Substitutions in a nanobody directed at a bacterial heme-binding protein

The target is a bacterial heme-binding protein, with the sequence: MKTKQVITLDDAKRVAAAARAEAAGNHWDVVIAIVDEGGHLKYFEREDAMIGSIEVAIAKAKSALLFRRPSKLWEDKVVAGNSGCLSMPGVLATEGGLPLIIGDDVVGAIGVSGVKSSEDGQVAAAGAKAL

The starting binder is a nanobody, numbered sequentially along its chain: QVQLQESGGGLVQAGGSLRLTCALSERIDDYLSEGWFRQPPGKEREFVASLMWDYDIIHYTDSVKGRFTISRDNAENTLYLQMNSLKTEDTAVYYCAARVPGADPDDARWKYWGQGTQVTVSS

Backbone model:
């Protein structure tokens, strides 16, 4: 059997607070979602972001966890003309999802939606840096 | 096939500095973490530092935090490890490595490895 680190609620709150601070500093209304190592929602917040961003932020987090990589990877493939990745279950091909990684462990993922995909990614990265 | 080649190792006195360089033979088109590991004499290889280069997300092992700095030159496709305030316990073979996202159930978290460069810190 292997041992692994898991994200705590306190960890998720710290990550979310940093992401929120980045969004607030730019006057961006976003949804912030954090999933645990199993892809289950650990933390969610939305102030005045549009309701369409709710499921998108969650899906970005789940995509980043499932594929152990930023959701931007899929966006870049689509932009380059390789849209076949869109047929894979769980892919969300829009920037804003990042795995949360400690050493060798993916302990969770963050997903952000509400502004341009690059701005969503900026907010997500600010959160991930606080892990 | 990505090749990684380390350089910049050598003999240095405690308190000194070295800069390790890792040249990658080609840009990996996935969003990768790149990093440094080390193998002290008679011990298993251990994590030192990592960088997710698209997002500037950096992690260090506790024993090097504040003394070592990982960085990248994207134009030269080169990873660096600046090692300051070296201690005798930093003596090891240092390896650079690259993580690719695993689609394989047997997930090779750090798939590409260099051959290593020796760092020896004398007292």
């Amino acid at each position: 059997m292997k041992t692994k680190q898991v994200i705590t609620l306190d960890d998720a709150k710290r990550v979310a607070a940093a992401a929120r601070a980045e969004a607030a500093g730019n006057h961006w209304d976003v949804v912030i979602a954090i999933v645990d190592e199993g892809g289950h929602l650990k933390y969610f917040e939305r102030e005045d972001a549009m309701i369409g961003s709710i499921e998108v932020a969650i899906a970005k987090a789940k995509s980043a966890l499932l594929f152990r990589r930023p959701s931007k990877l899929w966006e870049d493939k689509v932009v380059a003309g390789n849209s076949g990745c869109l047929s894979m279950p769980g892919v969300l091909a829009t920037e804003g999802g990042l795995p949360l990684i400690i050493g060798d462990d993916v302990v969770g993922a963050i997903g952000v939606s509400g502004v341009k995909s690059s701005e969503d990614g900026q907010v997500a990265a600010a959160g991930a840096k606080a892990l | 096939q990505v090749q990684l080649q380390e350089s910049g190792g050598g003999l240095v006195q405690a308190g000194g500095s070295l800069r390790l360089t890792c040249a990658l033979s080609e840009r990996i088109d996935d969003y990768l973490s790149e990093g440094w590991f080390r193998q002290p004499p008679g011990k298993e290889r251990e994590f030192v530092a990592s960088l997710m280069w698209d997002y500037d997300i950096i992690h260090y092992t506790d024993s090097v935090k504040g003394r070592f700095t990982i960085s990248r030159d994207n134009a030269e496709n080169t990873l660096y490890l600046q090692m300051n305030s070296l201690k005798t316990e930093d003596t090891a073979v240092y390896y650079c490595a690259a993580r690719v996202p695993g689609a394989d159930p047997d997930d090779a978290r750090w798939k590409y490895w260099g051959q290593g460069t020796q760092v020896t810190v004398s007292s």

All structures and binding outcomes described here are computed predictions rather than measurements.

Trial 1. D30V+Y55G+A103E+W110K is predicted to weaken binding greatly relative to the starting design, which remains the reference. In that design, Y55 of CDR2 lies against target P70, L98 and A125 and hydrogen-bonds to E95, all beyond the reach of glycine. W110 of CDR3 hydrogen-bonds to target D104, while binder D30 and A103 make little contact. The variant has no reliable pose, and no single substitution can be blamed.

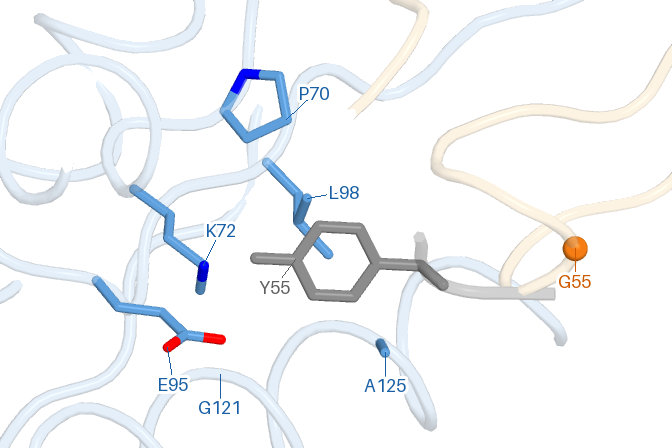
Y55G is overlaid on the earlier pose near target P70, E95, L98 and A125, with the old side chain gray, the new one orange and target residues blue. Throughout, dashed lines are the polar contacts of just the one model drawn; the text goes by what most predictions agree on, which may be fewer bonds.

Trial 2. Y31V+Y55V+R99L+P101Y also causes a large predicted weakening. In the reference, Y31 of CDR1 hydrogen-bonds to target K72 and D76, while in CDR3, R99 bonds to the backbone of target G103 and P101 rests against target R69. Valine and leucine cannot supply the side-chain hydrogen bonds at 31, 55 and 99, but without a dependable pose the cause remains open.

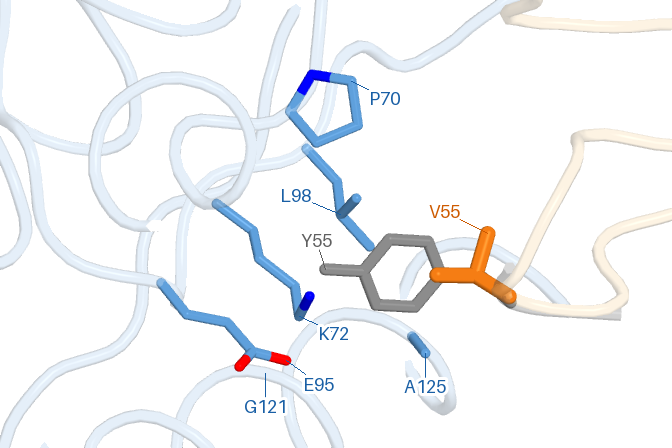
Y55V is shown with target P70, E95, L98 and A125.

Trial 3. D30M+Y31W is predicted to weaken binding. Binder D30 only grazes target R69, L73 and K77, whereas Y31 fits against P70, K72, L73 and D76. Tryptophan adds bulk and lacks the tyrosine hydroxyl, and methionine removes a negative charge near basic target residues. Either might matter, as the variant's placement is uncertain.

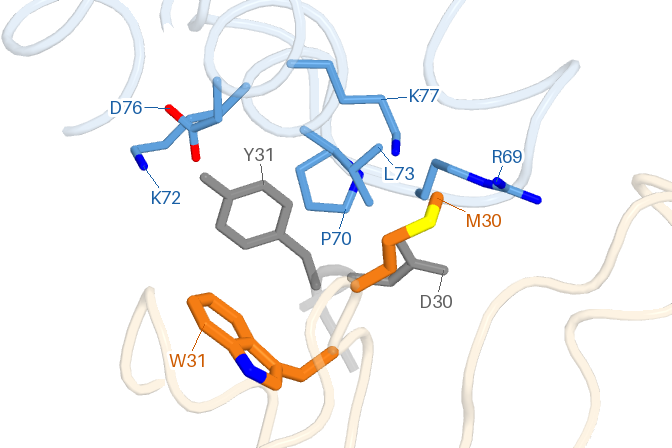
D30M+Y31W is shown with target R69, K72, L73, D76 and K77.

Trial 4. W110Y leaves predicted binding essentially unchanged and is not retained. Tyrosine trades the hydrogen bond to target D104 for packing against the same residue, and I57 of CDR2 gains contact with target A128. Either aromatic side chain appears acceptable here.

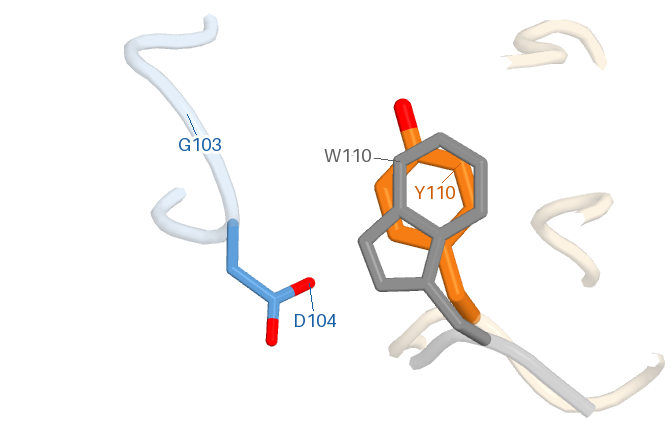
W110Y is shown beside target G103 and D104.

Trial 5. R99N makes little difference to predicted binding, so the reference stands. The shorter asparagine loses the bond to the target G103 backbone but also removes a positive charge near target R68, and these effects may cancel. Binder L32 meanwhile comes to touch target P70.

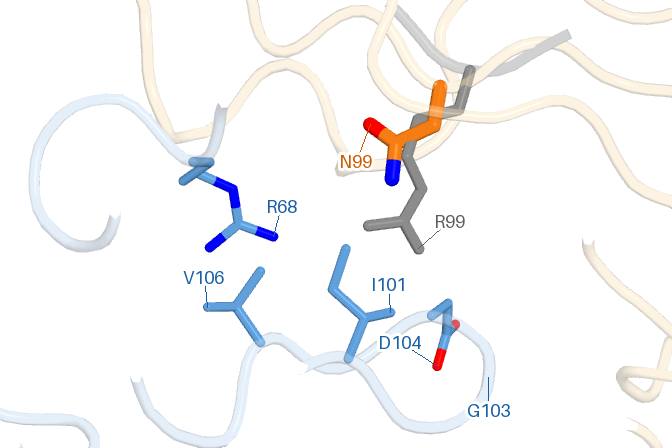
R99N is shown with target R68, I101, G103 and D104.

Trial 6. With Y55V+D107S, predicted binding weakens sharply, and no pose is trustworthy. D107 of CDR3 has no stable target contact in the reference, so suspicion falls on position 55. Valine remains hydrophobic but is probably too short to span target P70, L98 and A125, and it cannot hydrogen-bond to E95.

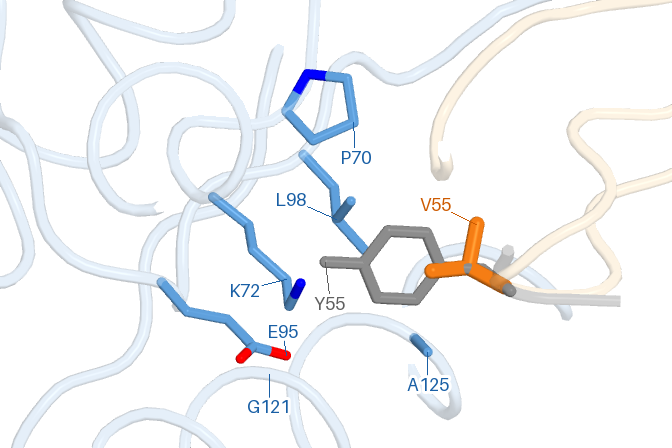
Y55V is shown among target P70, E95, L98 and A125.

Trial 7. Y31I+L32I+P105R+W110Y is predicted to strengthen binding and becomes the reference. The CDR1 contact moves along by one residue: I31 gives up the tyrosine's interactions, while I32 settles against target R69, P70 and L73, where leucine had no steady contact. A branched hydrocarbon plausibly suits these largely nonpolar surfaces. Binder R105 merely brushes target F67 and M88, Y110 leans on target D104, and binder I57 and H59 gain target A128 and L131, respectively. W110Y was neutral alone, but credit cannot be assigned to any one substitution.

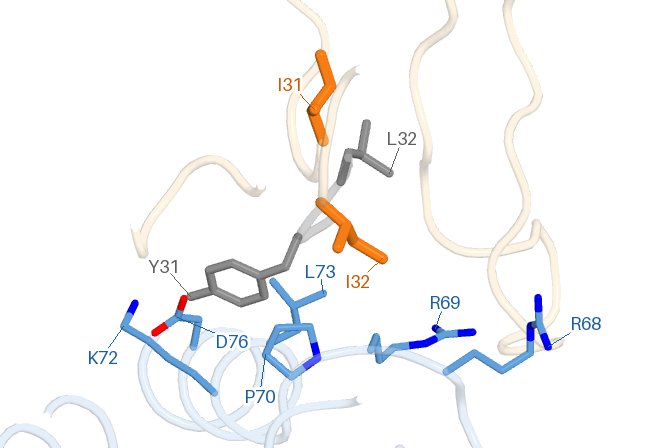
Y31I+L32I is shown with target R69, P70, K72, L73 and D76.

Trial 8. I57L is predicted to weaken binding. Leucine touches the same target helix residues as isoleucine, A125, A128 and K129, but binder H59 loses target L131. The different branching may shift CDR2 slightly, although the contacts explain little.

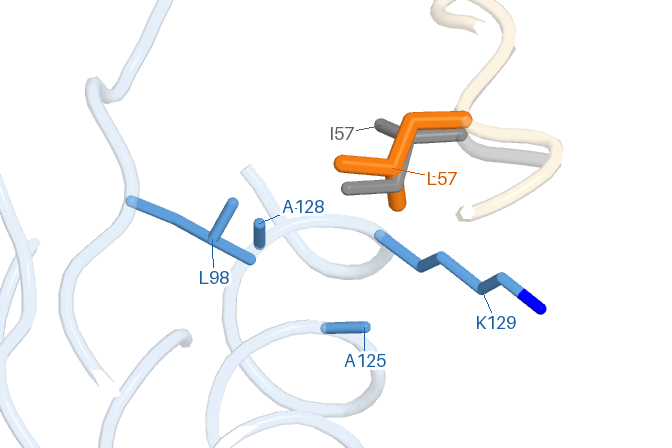
I57L is shown with target A125, A128 and K129.

Trial 9. Y55E alone produces a large predicted weakening and leaves no credible pose. The tyrosine covers target P70, L98, G121 and A125 and bonds to E95. Glutamate would put a negative charge on this nonpolar patch, beside an acidic residue, so lost packing and repulsion are both likely causes.

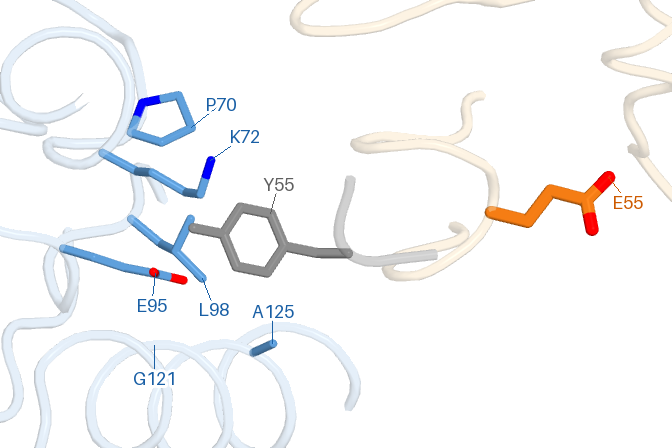
Y55E is overlaid on the earlier pose near target P70, E95, L98, G121 and A125.

Trial 10. Predicted binding strengthens with P101A+Y110L, and both substitutions enter the reference. Binder A101 still touches target R69, and L110 still touches target D104. The gains lie elsewhere: framework F37 meets target G103, and the binder's own D104, in CDR3, packs against target W74 and forms a salt bridge with K77. Removing the rigid proline may let the loop settle differently, though this trial does not separate the two changes.

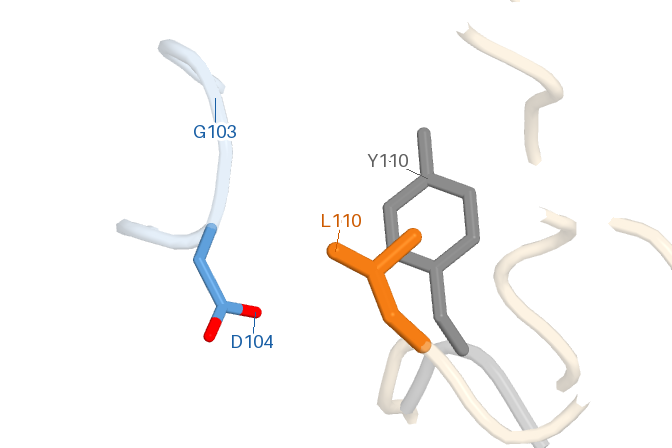
Y110L is shown beside target G103 and D104.

Trial 11. Y55R+L110A is predicted to weaken binding severely. Arginine forms a salt bridge with target E95 and bonds to the S118 backbone, yet abandons P70 and L98. The small A110 loses target D104, while binder D104, D106 and A108 lose contacts with target W74, R69 and R68, respectively. The new polar interactions apparently cannot offset these losses, whichever substitution causes them.

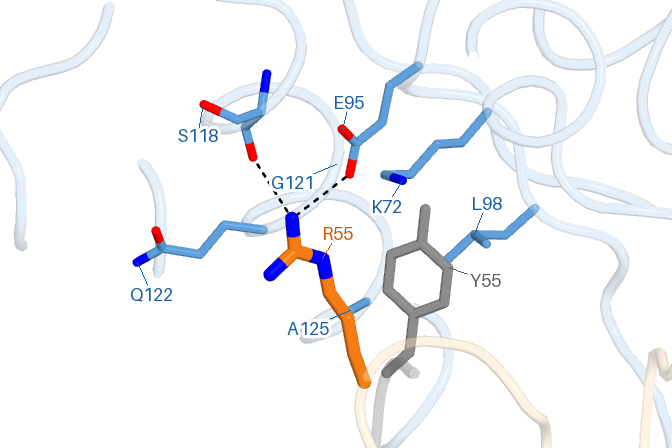
Y55R is shown with target E95, L98, S118, G121 and A125.

Trial 12. R99N now brings a large predicted weakening, unlike in trial 5. In this reference, R99 packs against target I101, bonds to the backbone of target G103 and D104, and forms a salt bridge with the latter. Asparagine keeps none of this, and binder D104 also parts from target W74, K77 and M88. The arginine seems to have become an anchor for CDR3, so a substitution's cost depends on its background.

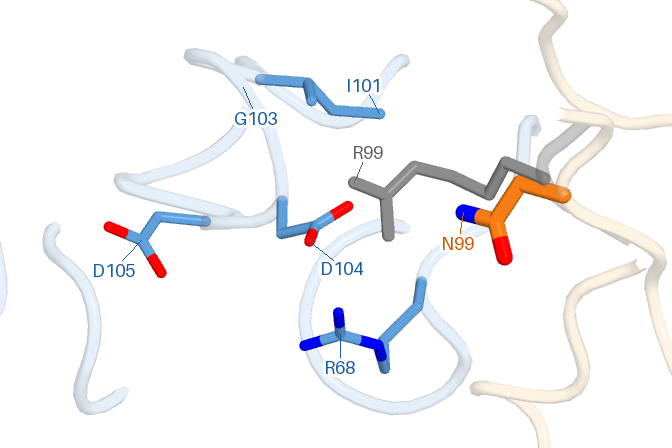
R99N is shown with target R68, I101, G103 and D104.

Trial 13. A101M is predicted to weaken binding greatly. Methionine keeps contact with target R69 and reaches K77, but binder D104 loses its salt bridge to K77 and its packing against W74 and M88. The longer side chain probably intrudes where the aspartate needs to sit.

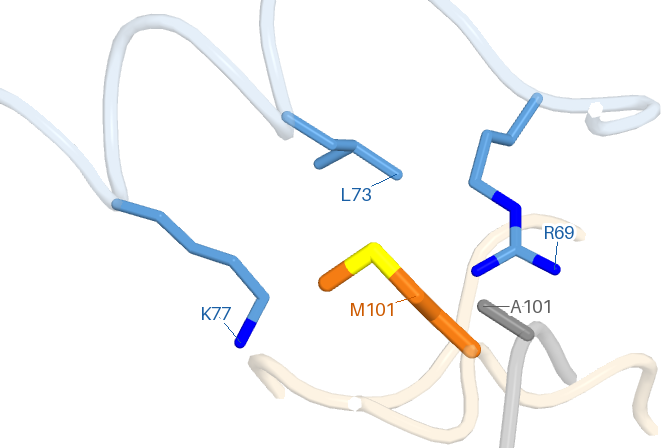
A101M is shown with target R69, L73 and K77.

Trial 14. For Y55D+I57D+D107F+L110Y, predicted binding is far weaker, with no well-defined pose. Two aspartates replace CDR2 residues that cover largely nonpolar target surface, and phenylalanine cannot keep the salt bridge that binder D107 now makes with target R68. The charge at 55 recalls trial 9, but the effect of Y110 in place of the leucine against target D104 cannot be read from this combination.

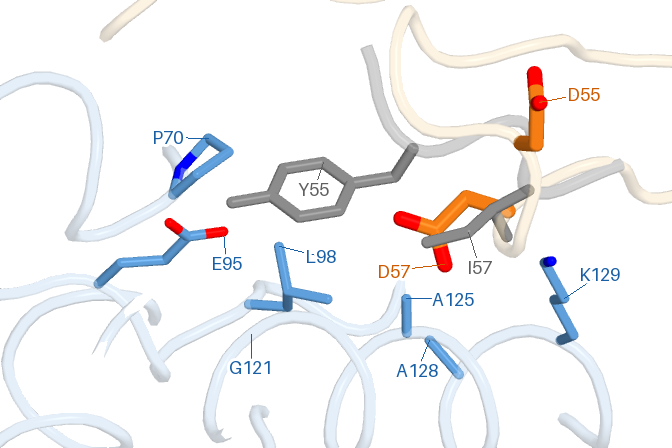
Y55D+I57D is overlaid on the earlier pose near target E95, L98, A125, A128 and K129.

Trial 15. L110Y alone is predicted to strengthen binding and gives the new reference. Tyrosine keeps the packing against target D104 and adds a hydrogen bond through its own backbone, perhaps because the ring positions the chain better. Binder I32 gains target L73, and R99 exchanges a bond to the target D104 backbone for one to that of R68. This design differs from the trial 7 variant only by P101A, which points to alanine as the source of the gain in trial 10.

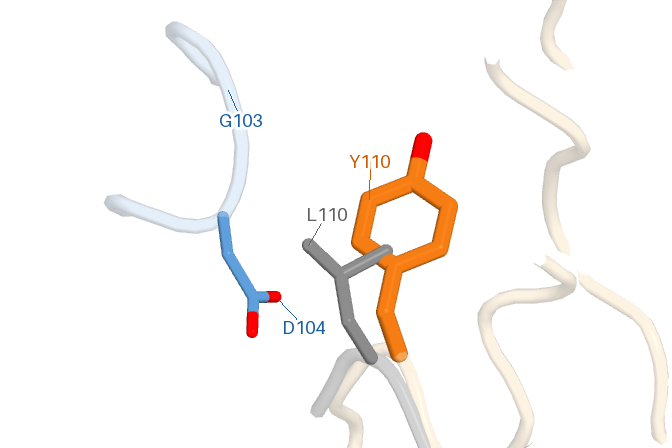
L110Y is shown beside target G103 and D104.

Trial 16. Y55E+D104L+D107F+A108L weakens predicted binding drastically, and the binder cannot be placed with confidence. It removes the acids that pair binder D104 with target K77 and binder D107 with target R68, and enlarges A108, which lies against R68. Since Y55E was very damaging alone, the cost of these CDR3 substitutions is unresolved.

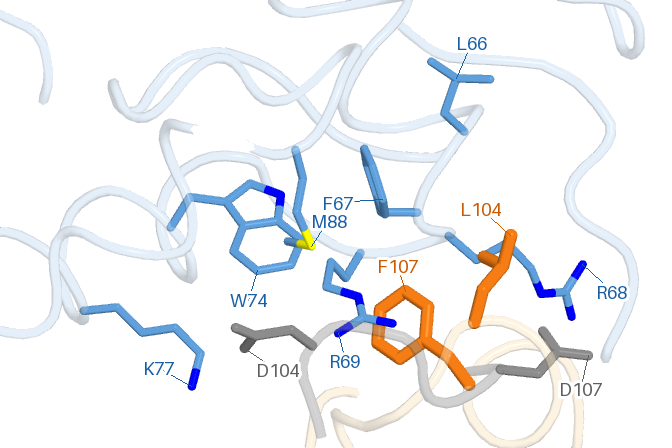
D104L+D107F is overlaid on the earlier pose near target R68, W74, K77 and M88.

Trial 17. D104L+R109N is predicted to weaken binding. Binder L104 leaves target W74, K77 and M88 for R68. N109 replaces the arginine's salt bridge to target D104 with hydrogen bonds to that residue and R68. Binder R99 and D107 also lose their salt bridges to target D104 and R68, respectively. New contacts, including one between binder D107 and target K2, seem not to compensate, though the two substitutions cannot be separated.

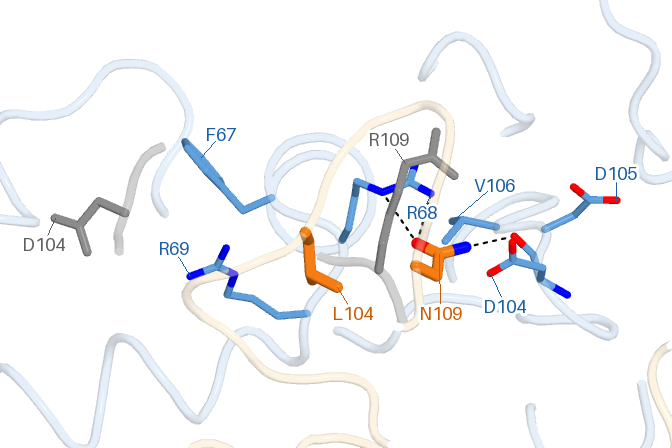
D104L+R109N is shown with target F67, R68, R69 and D104, the earlier binder overlaid on the new pose.

The best design is that of trial 15, carrying Y31I+L32I+P101A+P105R+W110Y. Its modelled interface is confident, and it is predicted to bind far more strongly than the starting nanobody.

Its sequence is: QVQLQESGGGLVQAGGSLRLTCALSERIDDIISEGWFRQPPGKEREFVASLMWDYDIIHYTDSVKGRFTISRDNAENTLYLQMNSLKTEDTAVYYCAARVAGADRDDARYKYWGQGTQVTVSS

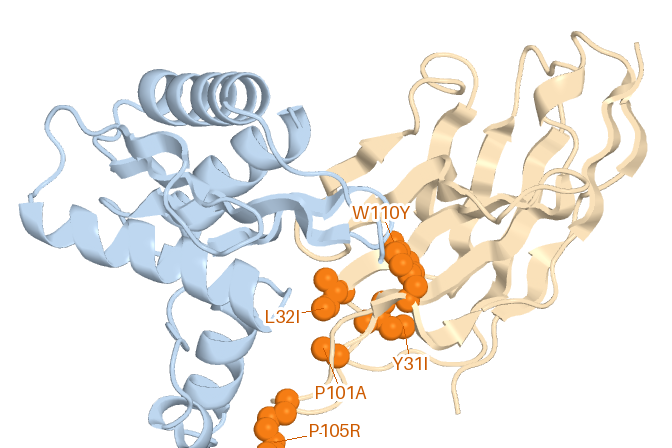
The final complex is shown with the target pale blue, the binder pale orange and the substituted side chains as orange spheres.

The predictions favor a binder that combines fitted nonpolar contacts with well-placed charges. Tyrosine at 55 covers target P70, L98 and A125 while bonding to E95, and every variant replacing it fares far worse. Isoleucine is preferred to leucine at 57, against the target helix bearing A125, A128 and K129. Isoleucine at 32 meets target R69 and L73, although its contribution is never isolated.

In CDR3, the predictions favor arginine at 99 and tyrosine at 110, facing target D104, and a small alanine at 101 beside target R69. With less direct evidence, they also support aspartates at 104 and 107, paired with target K77 and R68, and arginine at 109, paired with target D104. They argue against small or charged residues at 55, bulk at 101, and substitutions that gain a local contact while displacing the binder's D104 from target W74, K77 and M88.